# Working through a minibinder for a bacterial JAB domain-containing protein

The target, a bacterial JAB domain-containing protein or possibly one domain of it: MLFIELISLGTINATLVEPMEVFSLALQKRAVKIMLCHNHPSGELTPSENDKNLTDRLIQVGIIVNTHVIDHLIISDKSYLSFANTGLLQELEKSTKYVPKYVLEQRLKKEAAEIAKRNEKIEIAKNLKRKGIDTGTIADSTGLTIEEVEKLRVKNK

The starting binder, 79 residues long: MRVIASRRVELVRRDGSRVVLRPTLSAIDDDRLRFSAYLDGEERAAIEYDRPSDPDAHPQPLLLFDDDGNLPGFPDPPR

Here is the predicted structure of the unmutated complex.
């Protein structure tokens, strides 16, 4: 099954989309592969440094959590650029040149552990929601917000 | 509606068969955008959103594929 979600990329702040938001969405949908899409209203297809840095981080976390980034597309009104087709995706997959490897691994492992812990809470919340437990009780039991519990999709008979 | 950009991506299923994914960005009008994903010419997912006024703060589509080792939209191979 294929899902499309809107996420916040390319904010002016250094706090672009966090890997936790991306991979929590992916695991909520049970995704095993993700593809990033990015439009440049200016028509410029060249990836920014922010685009490359975000993609690199998502690739590295995705490897750890086994939900791989298979491409990043930059789309404009007349054309597009694919990180995979240009070789940039493969370059980013191998790159740790500017960050000591042990530091990057510790950061990425911490982020991956937080994602795994959150997904365990989401599965618990889905099970409780299927049983008809109220949103407030589920939020208290799992540590999720009421809004997060309300957004969970479950089949209820 | 006007197509802004589209890309053809060939994906290979676990059984070796192929599927064509076509991510497509379209303008609904001056203020609204539609991002669509086609599989073998059939629209399987779409999302519509407001055209951002700030190019640095706009939302971005993320495609999620839910098959554990298989491509989205296709059944698992027989056991």

The site consists largely of target strands, especially Leu2 to Ile7 and Val32 to Cys37. Binder residues 60 to 65 form a strand that makes backbone hydrogen bonds with both stretches, while other binder strands rest against target Leu2, Ile4 and Leu6.

All structures and binding outcomes here come from a model, and none is measured. Each step makes substitutions in the baseline, the best binder so far, and is compared with it.

## 1. S6D + D54E + P61E + D67E

Binder Pro61 lies against target Leu6 and Cys37, while Ser6, Asp54 and Asp67 only graze the target. What do acidic replacements do at all four?

The set is predicted to be harmful and is dropped. The model finds no reliable pose. A charge beside the nonpolar Leu6 is a plausible cause, though no substitution is tested alone.

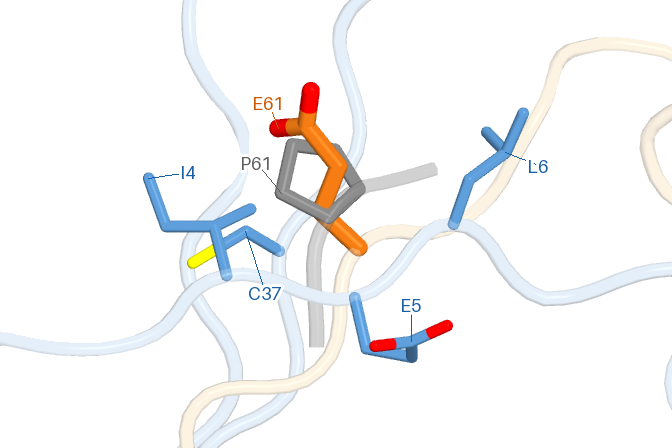
P61E near target Ile4, Leu6 and Cys37, with the old side chain gray, the new one orange and target residues blue. Only one of the repeated predictions is pictured each time, with dashes for its possible hydrogen bonds; the text follows the consensus of the predictions, so the two can differ.

## 2. P59E + Q60F + L62E + L63S

Binder Pro59 touches target Leu6, and Gln60 touches Leu9 and His38. Leu62 meets target Ile7, Val22 and Ile34, and Leu63 meets Leu2 and Met35. How does rewriting this stretch fare?

The variant is inferior by the score, and its placement is uncertain. Trading two leucines for a charged and a small polar residue probably strips away hydrophobic packing.

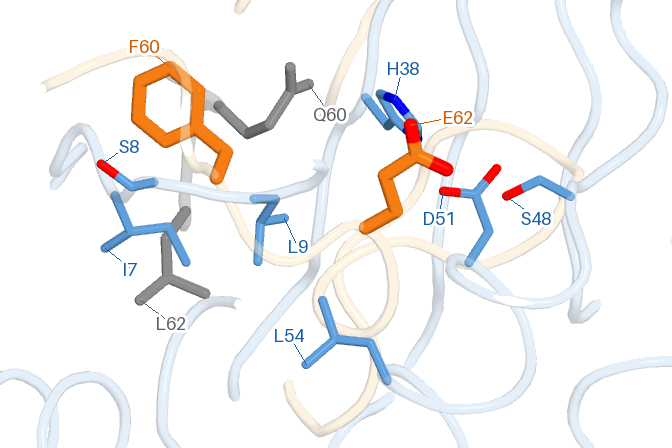
Q60F and L62E, laid onto the earlier pose, near target Ile7, Leu9 and His38.

## 3. Q60M

Binder Gln60 touches target Leu9 and His38 and hydrogen-bonds to the backbones of Ile7 and Asn39. What happens with methionine here?

It is predicted to be helpful and enters the baseline. Met60 gives up the Asn39 bond, keeps the Ile7 bond, and contacts target Ile7, Leu9, Leu36, His38, Leu54 and His72. A flexible, nonpolar chain likely suits this leucine-rich pocket better than an amide does.

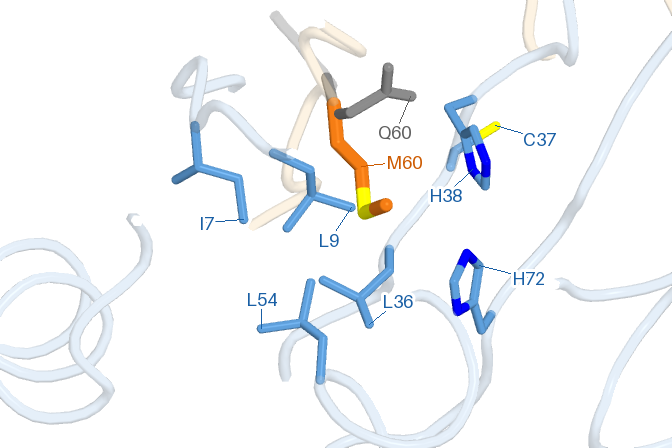
Q60M among target Ile7, Leu9, Leu36, His38, Leu54 and His72.

## 4. R8Y + D56E

Binder Arg8 brushes target Tyr80, and Asp56 now has no lasting partner. Does changing these loop residues matter?

The pair is predicted to be harmless but no gain, so the baseline stands. Tyr8 still only brushes Tyr80 and Glu56 finds no partner, which probably explains the tie.

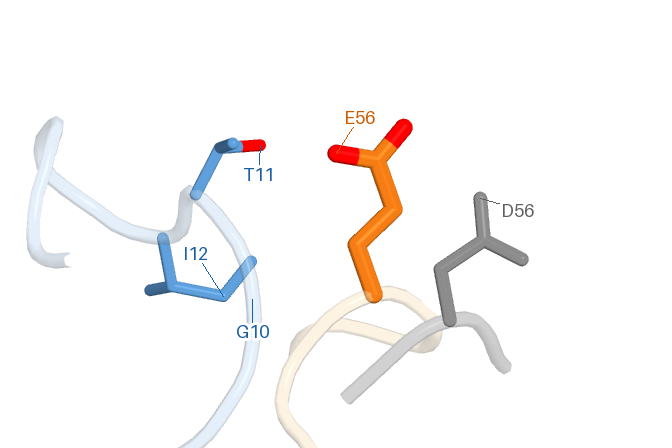
D56E near target Gly10, Thr11 and Ile12.

## 5. L63I

Binder Leu63 contacts target Leu2, Ile4 and Met35. What does its isomer do?

The score is about level, and leucine stays. Ile63 keeps the backbone bond and packing with Met35 but loses Leu2 and Ile4, while binder Leu71 picks up Leu2. Similar size and hydrophobicity seem to be enough here.

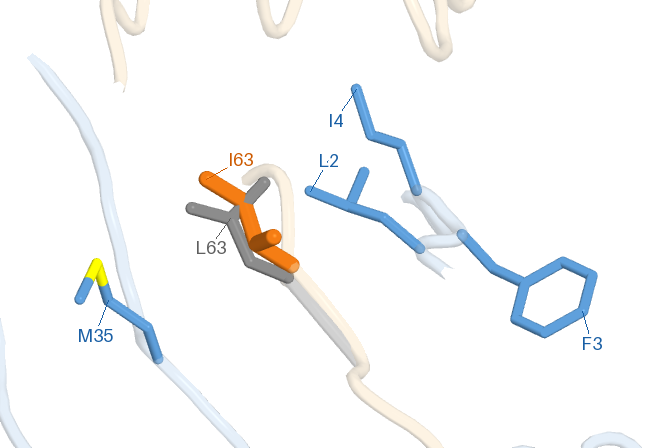
L63I beside target Leu2, Ile4 and Met35.

## 6. D56Q + M60F + P61N + D66Y

Binder Met60 sits in its pocket, Pro61 touches target Leu6 and His38, Asp66 bonds to target Met1, and Asp56 is free. How do two aromatics and two amides compare?

They are inferior by the score and are discarded. Tyr66 reaches target Phe3, Lys29, Arg30 and Ala31, but Phe60 loses Leu36, His72 and the backbone bond to Ile7. The poorer pocket fit may outweigh the added contacts.

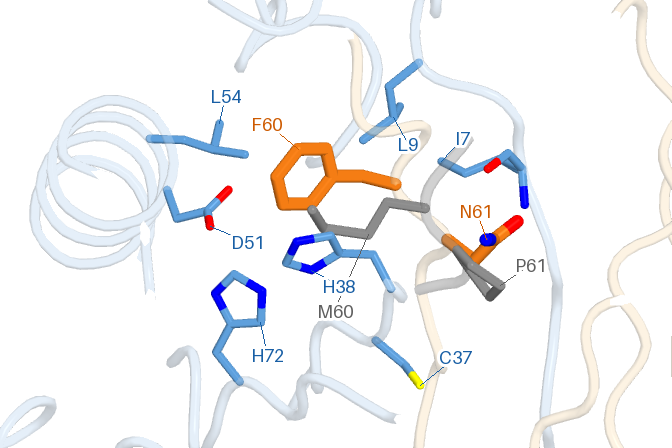
M60F and P61N near target Ile7, Cys37, His38 and Leu54.

## 7. F35S

Binder Phe35, on a different strand, covers target Ile4 and Cys37. What follows from putting serine there?

The substitution is predicted to be harmful, so phenylalanine remains. Ser35 loses both partners and only skims target Leu6. A small hydroxyl side chain probably leaves a gap over this nonpolar patch.

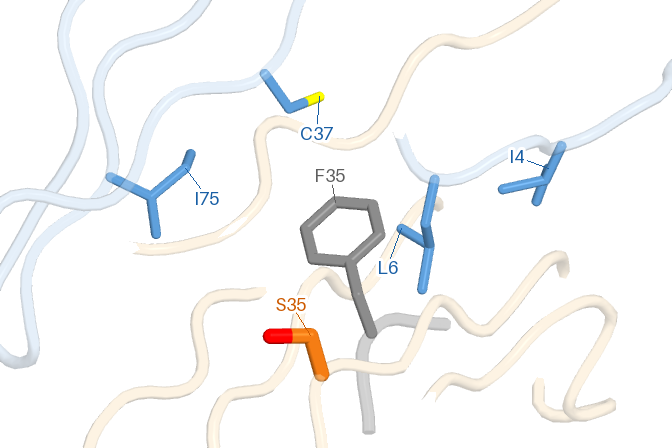
F35S near target Ile4, Leu6 and Cys37.

## 8. A45P + L62F + L63Y + N70H

Binder Ala45 rests on target Leu2, Phe3 and Ile4. Leu62 meets target Ile7, Val22 and Leu36, Leu63 meets Leu2, Ile4 and Met35, and Asn70 has no regular partner. What do four ring side chains do?

By the score this variant is far inferior, and it has no dependable pose. Proline may distort its strand, and the aromatics may crowd spaces that fit leucine.

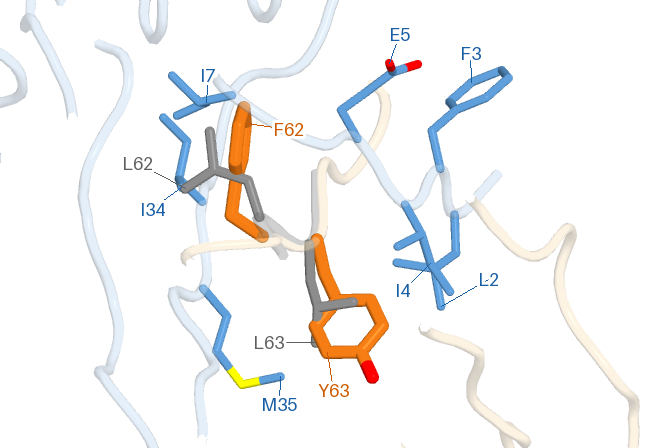
L62F and L63Y near target Leu2, Ile7, Ile34 and Met35.

## 9. L63G + F65Y

Binder Leu63 and Phe65 both contact target Leu2 and Met35, and Phe65 also touches Lys33. What if one loses its side chain and the other gains a hydroxyl?

This is predicted to be very harmful, and the model cannot place the binder with confidence. Glycine removes packing and favors strands poorly, making it the likelier culprit, but Tyr65 cannot be cleared.

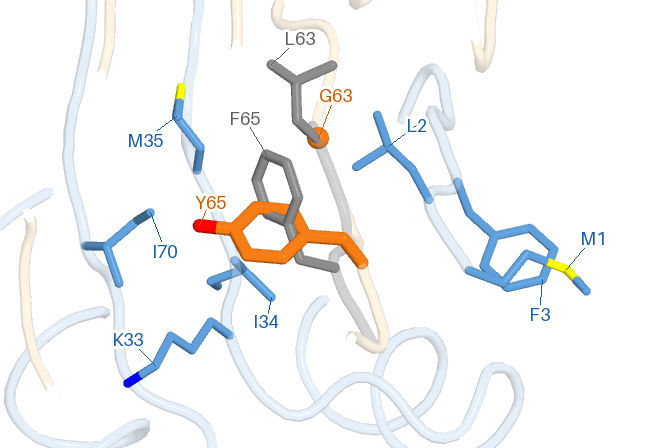
F65Y and L63G near target Leu2, Lys33 and Met35.

## 10. D56L + M60F

Binder Asp56 makes no steady contact, while Met60 lies among target Ile7, Leu9, Leu36, His38, Leu54 and His72. How does phenylalanine fare with leucine at 56?

The pair is inferior by the score, and Met60 stays. Phe60 keeps all of methionine's partners and Leu56 adds target Ile12, so the contacts do not explain the loss. Every variant with Phe60 scores lower, though each carries other substitutions.

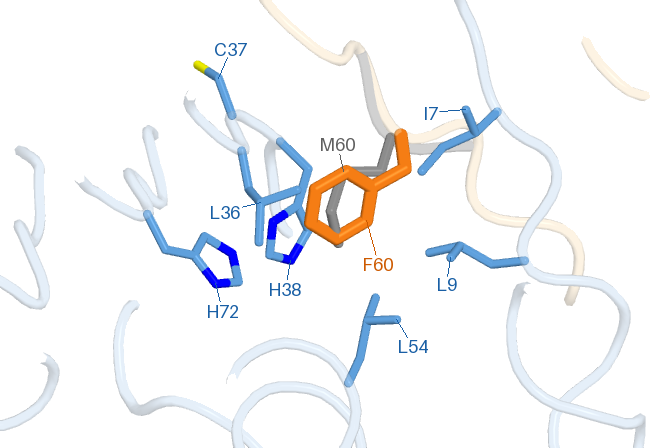
M60F among target Ile7, Leu36, His38, Leu54 and His72.

## 11. Y49F + L64P

Binder Tyr49 touches target Leu6. Leu64 bonds to the backbone of target Phe3 and nestles against Phe3, Glu5, Ala26, Lys29, Ala31 and Ile34. What is the effect of replacing both?

The result is far inferior by the score, with no trustworthy pose. Proline has no backbone NH to donate, so Pro64 probably breaks the strand pairing. Removing the Tyr49 hydroxyl looks milder.

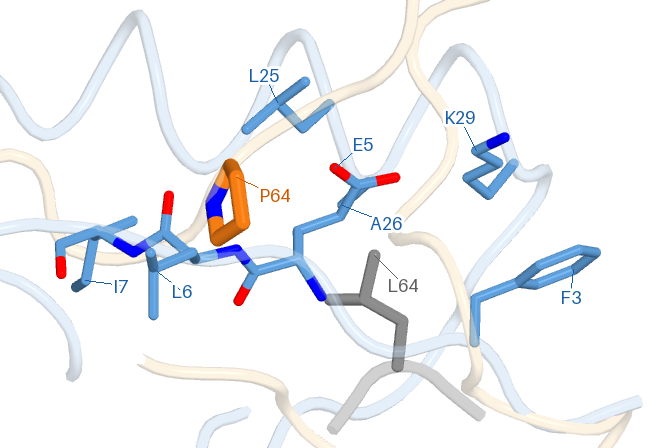
L64P, laid onto the earlier pose, near target Phe3, Ala26 and Lys29.

## 12. R7Y

Binder Arg7 hydrogen-bonds to the backbones of target Asp77 and Lys78 and lies along Lys78, Ser79 and Tyr80. How does tyrosine compare?

It is predicted to be harmless, without displacing the baseline. Tyr7 gives up the hydrogen bonds and settles against target Ile75 and Tyr80. The new packing may offset the loss, or those bonds may be worth little.

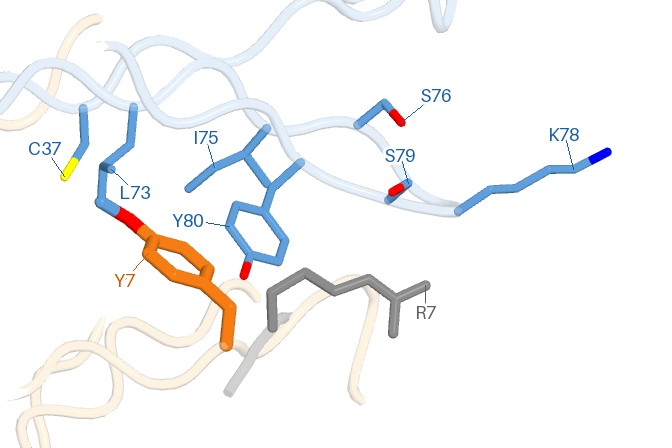
R7Y near target Ile75, Lys78 and Tyr80.

## 13. R7A

The baseline still has Arg7 spanning target Asp77 to Tyr80. What happens with alanine?

The variant is far superior by the score and becomes the baseline. Ala7 touches only Tyr80, but binder Ile4 gains a backbone bond with target Asp77, and binder Arg8 gains one to Tyr80. A small side chain probably lets the backbone settle against the target in a way that neither arginine nor tyrosine allows.

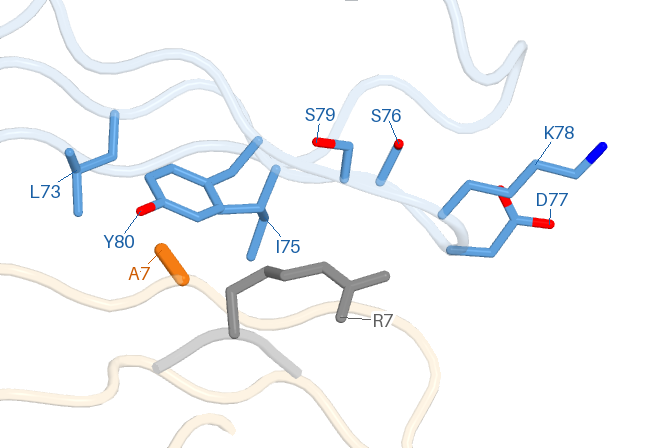
R7A near target Ile75, Asp77 and Tyr80.

## 14. A37S + A45L + H58F + L62K

Binder Ala37 touches target Leu2, Ala45 touches Leu2 and Ile4, His58 touches Pro41, and Leu62 meets Ile7, Val22 and Ile34. How does this combination fare?

The model predicts it to be very harmful and settles on no clear pose. Lys62 would put a charge among hydrophobic residues, and Leu45 may be too large. Either could be responsible.

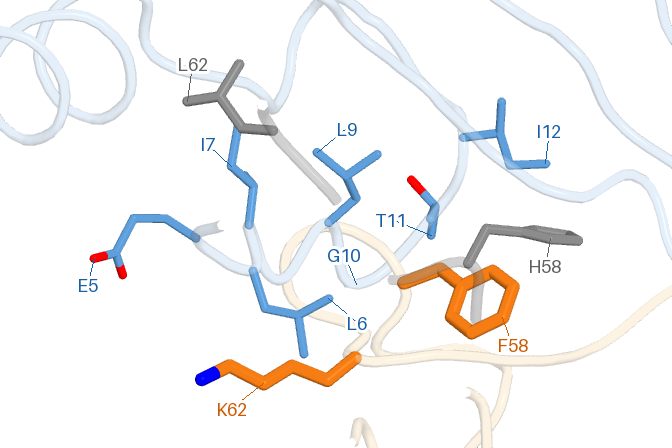
L62K and H58F, laid onto the earlier pose, near target Ile7, Leu9 and Gly10.

## 15. H58Q + P61F

Binder His58 touches target Pro41, while Pro61 rests on Leu6 and bonds to the Cys37 backbone. What do glutamine and phenylalanine bring?

Together they are superior by the score, and both carry forward. Gln58 bonds to the backbone of target Gly10 and to His40, and binder Pro59 gains a backbone bond with target Asn39. Phe61 keeps proline's partners. The added hydrogen bonds may explain the gain, but the credit cannot be divided.

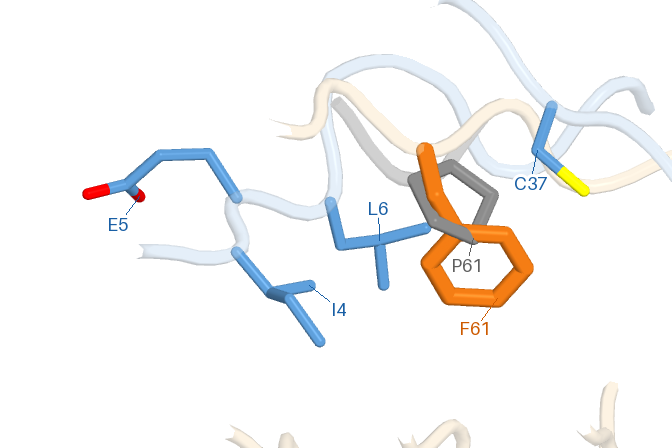
P61F beside target Ile4, Leu6 and Cys37.

## 16. P77R

Binder Pro77, near the chain's end, has no consistent contact. Does arginine change anything?

The score scarcely moves, and proline stays. Arg77 forms a salt bridge with target Glu93, but such a bridge at the edge of an interface may add little, since water competes for both charges.

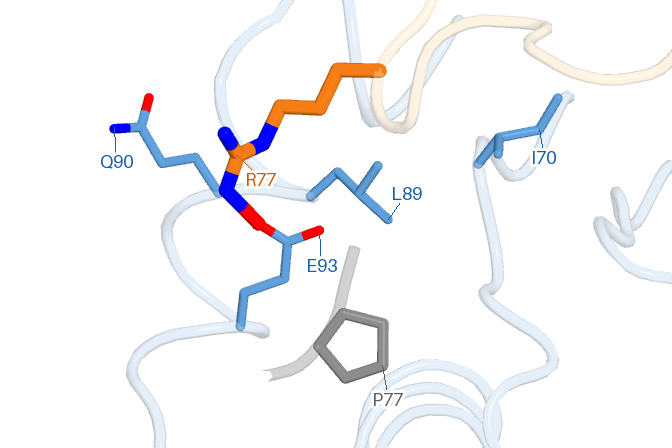
P77R near target Gln90 and Glu93, with the old binder laid onto the new pose.

## 17. N70S + P77R

Neither binder Asn70 nor Pro77 holds onto the target. What if serine at 70 accompanies the arginine?

The pair is predicted to be harmless and is not adopted. Neither new residue makes a lasting contact, which suggests the Glu93 bridge forms only loosely.

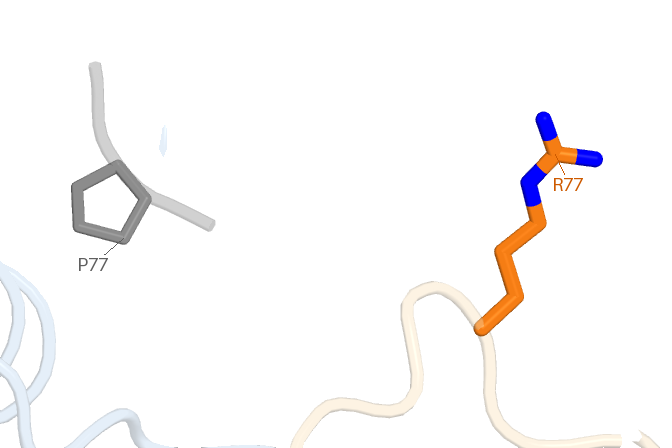
P77R, with the old binder laid onto the new pose and no target residue close enough to draw.

## 18. G73K

Binder Gly73 just grazes target Lys33. What does lysine do here?

It is neither superior nor inferior by the score, so the baseline holds. Lys73 has no stable partner and probably faces solvent.

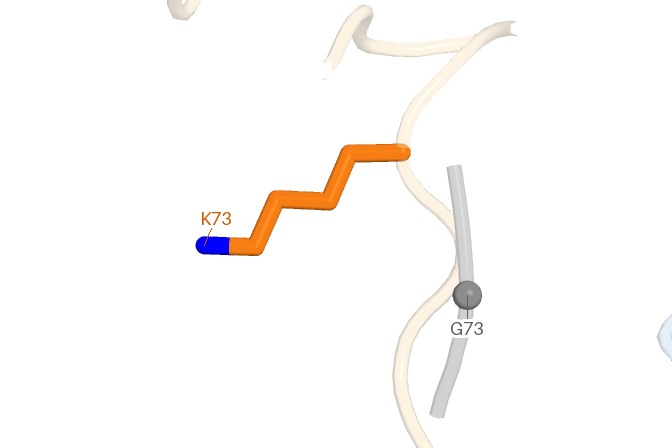
G73K, with the old binder laid onto the new pose and no target residue near enough to show.

## 19. I4L + D67E + G69Y + P77R

Binder Ile4 brushes target Ser76 and Asp77, Asp67 touches Val32, and Gly69 and Pro77 have no steady partners. How do these four substitutions fare?

The set is predicted to be helpful and becomes the baseline. Arg77 contacts target His68 and bridges to Glu93. Tyr69 bonds through its backbone to target Lys33, which also gains a salt bridge with binder Asp68. Leu4 and Glu67 make only glancing contact. Since P77R alone is neutral, the gain likely needs at least one companion, perhaps by arranging the loop around Lys33.

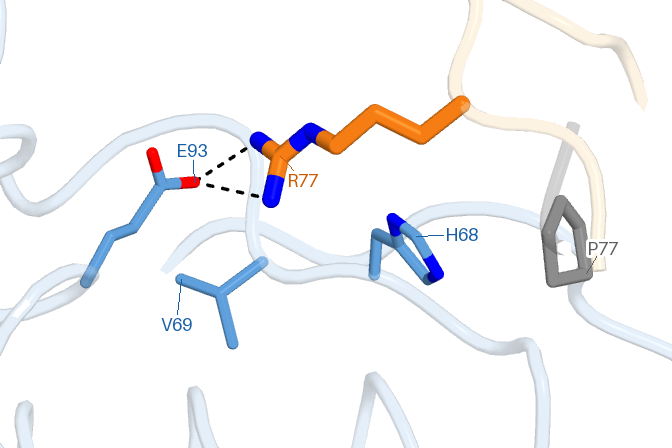
P77R near target His68 and Glu93, with the old binder laid onto the new pose.

## What this target wants from a binder

The best design carries I4L + R7A + H58Q + Q60M + P61F + D67E + G69Y + P77R. It is far superior to the start by the score, and its interface is predicted with confidence.

Its sequence: MRVLASARVELVRRDGSRVVLRPTLSAIDDDRLRFSAYLDGEERAAIEYDRPSDPDAQPMFLLLFDEDYNLPGFPDRPR

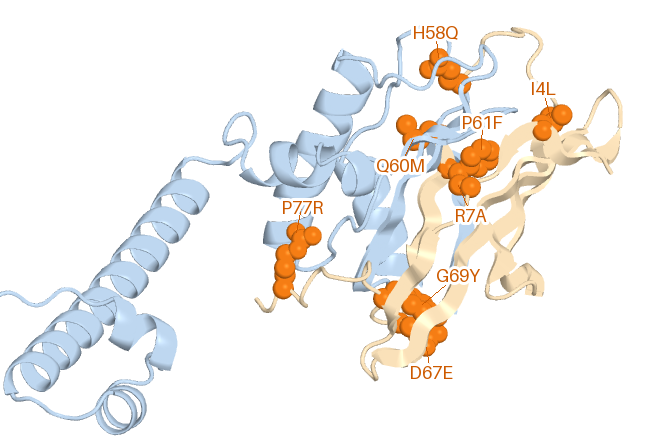
The final complex, with the target pale blue, the binder pale orange and side chains that differ from the start as orange spheres.

The predictions favor an unbroken, hydrophobic binder strand from 60 to 65, paired with the target's backbone on both sides. They favor methionine at 60 for the pocket around target Leu36 and His38, and leucine or isoleucine at 63 against Met35. Leu62, Leu64 and Phe65 persist throughout, although they are only ever changed alongside other residues.

Outside that strand, the predictions favor a large nonpolar side chain at binder position 35, over target Ile4 and Cys37, and a small one at 7, beside Tyr80. Gln58 with Phe61 is favored as a pair, and the substitutions at 4, 67, 69 and 77 only as a group.

The model disfavors serine at 35 and, on the evidence of combined substitutions, charges at 61 or 62, aromatics at 60, 62 or 63, glycine or serine at 63, and proline at 45 or 64. A lone charge added at 73 or 77 is predicted to change little.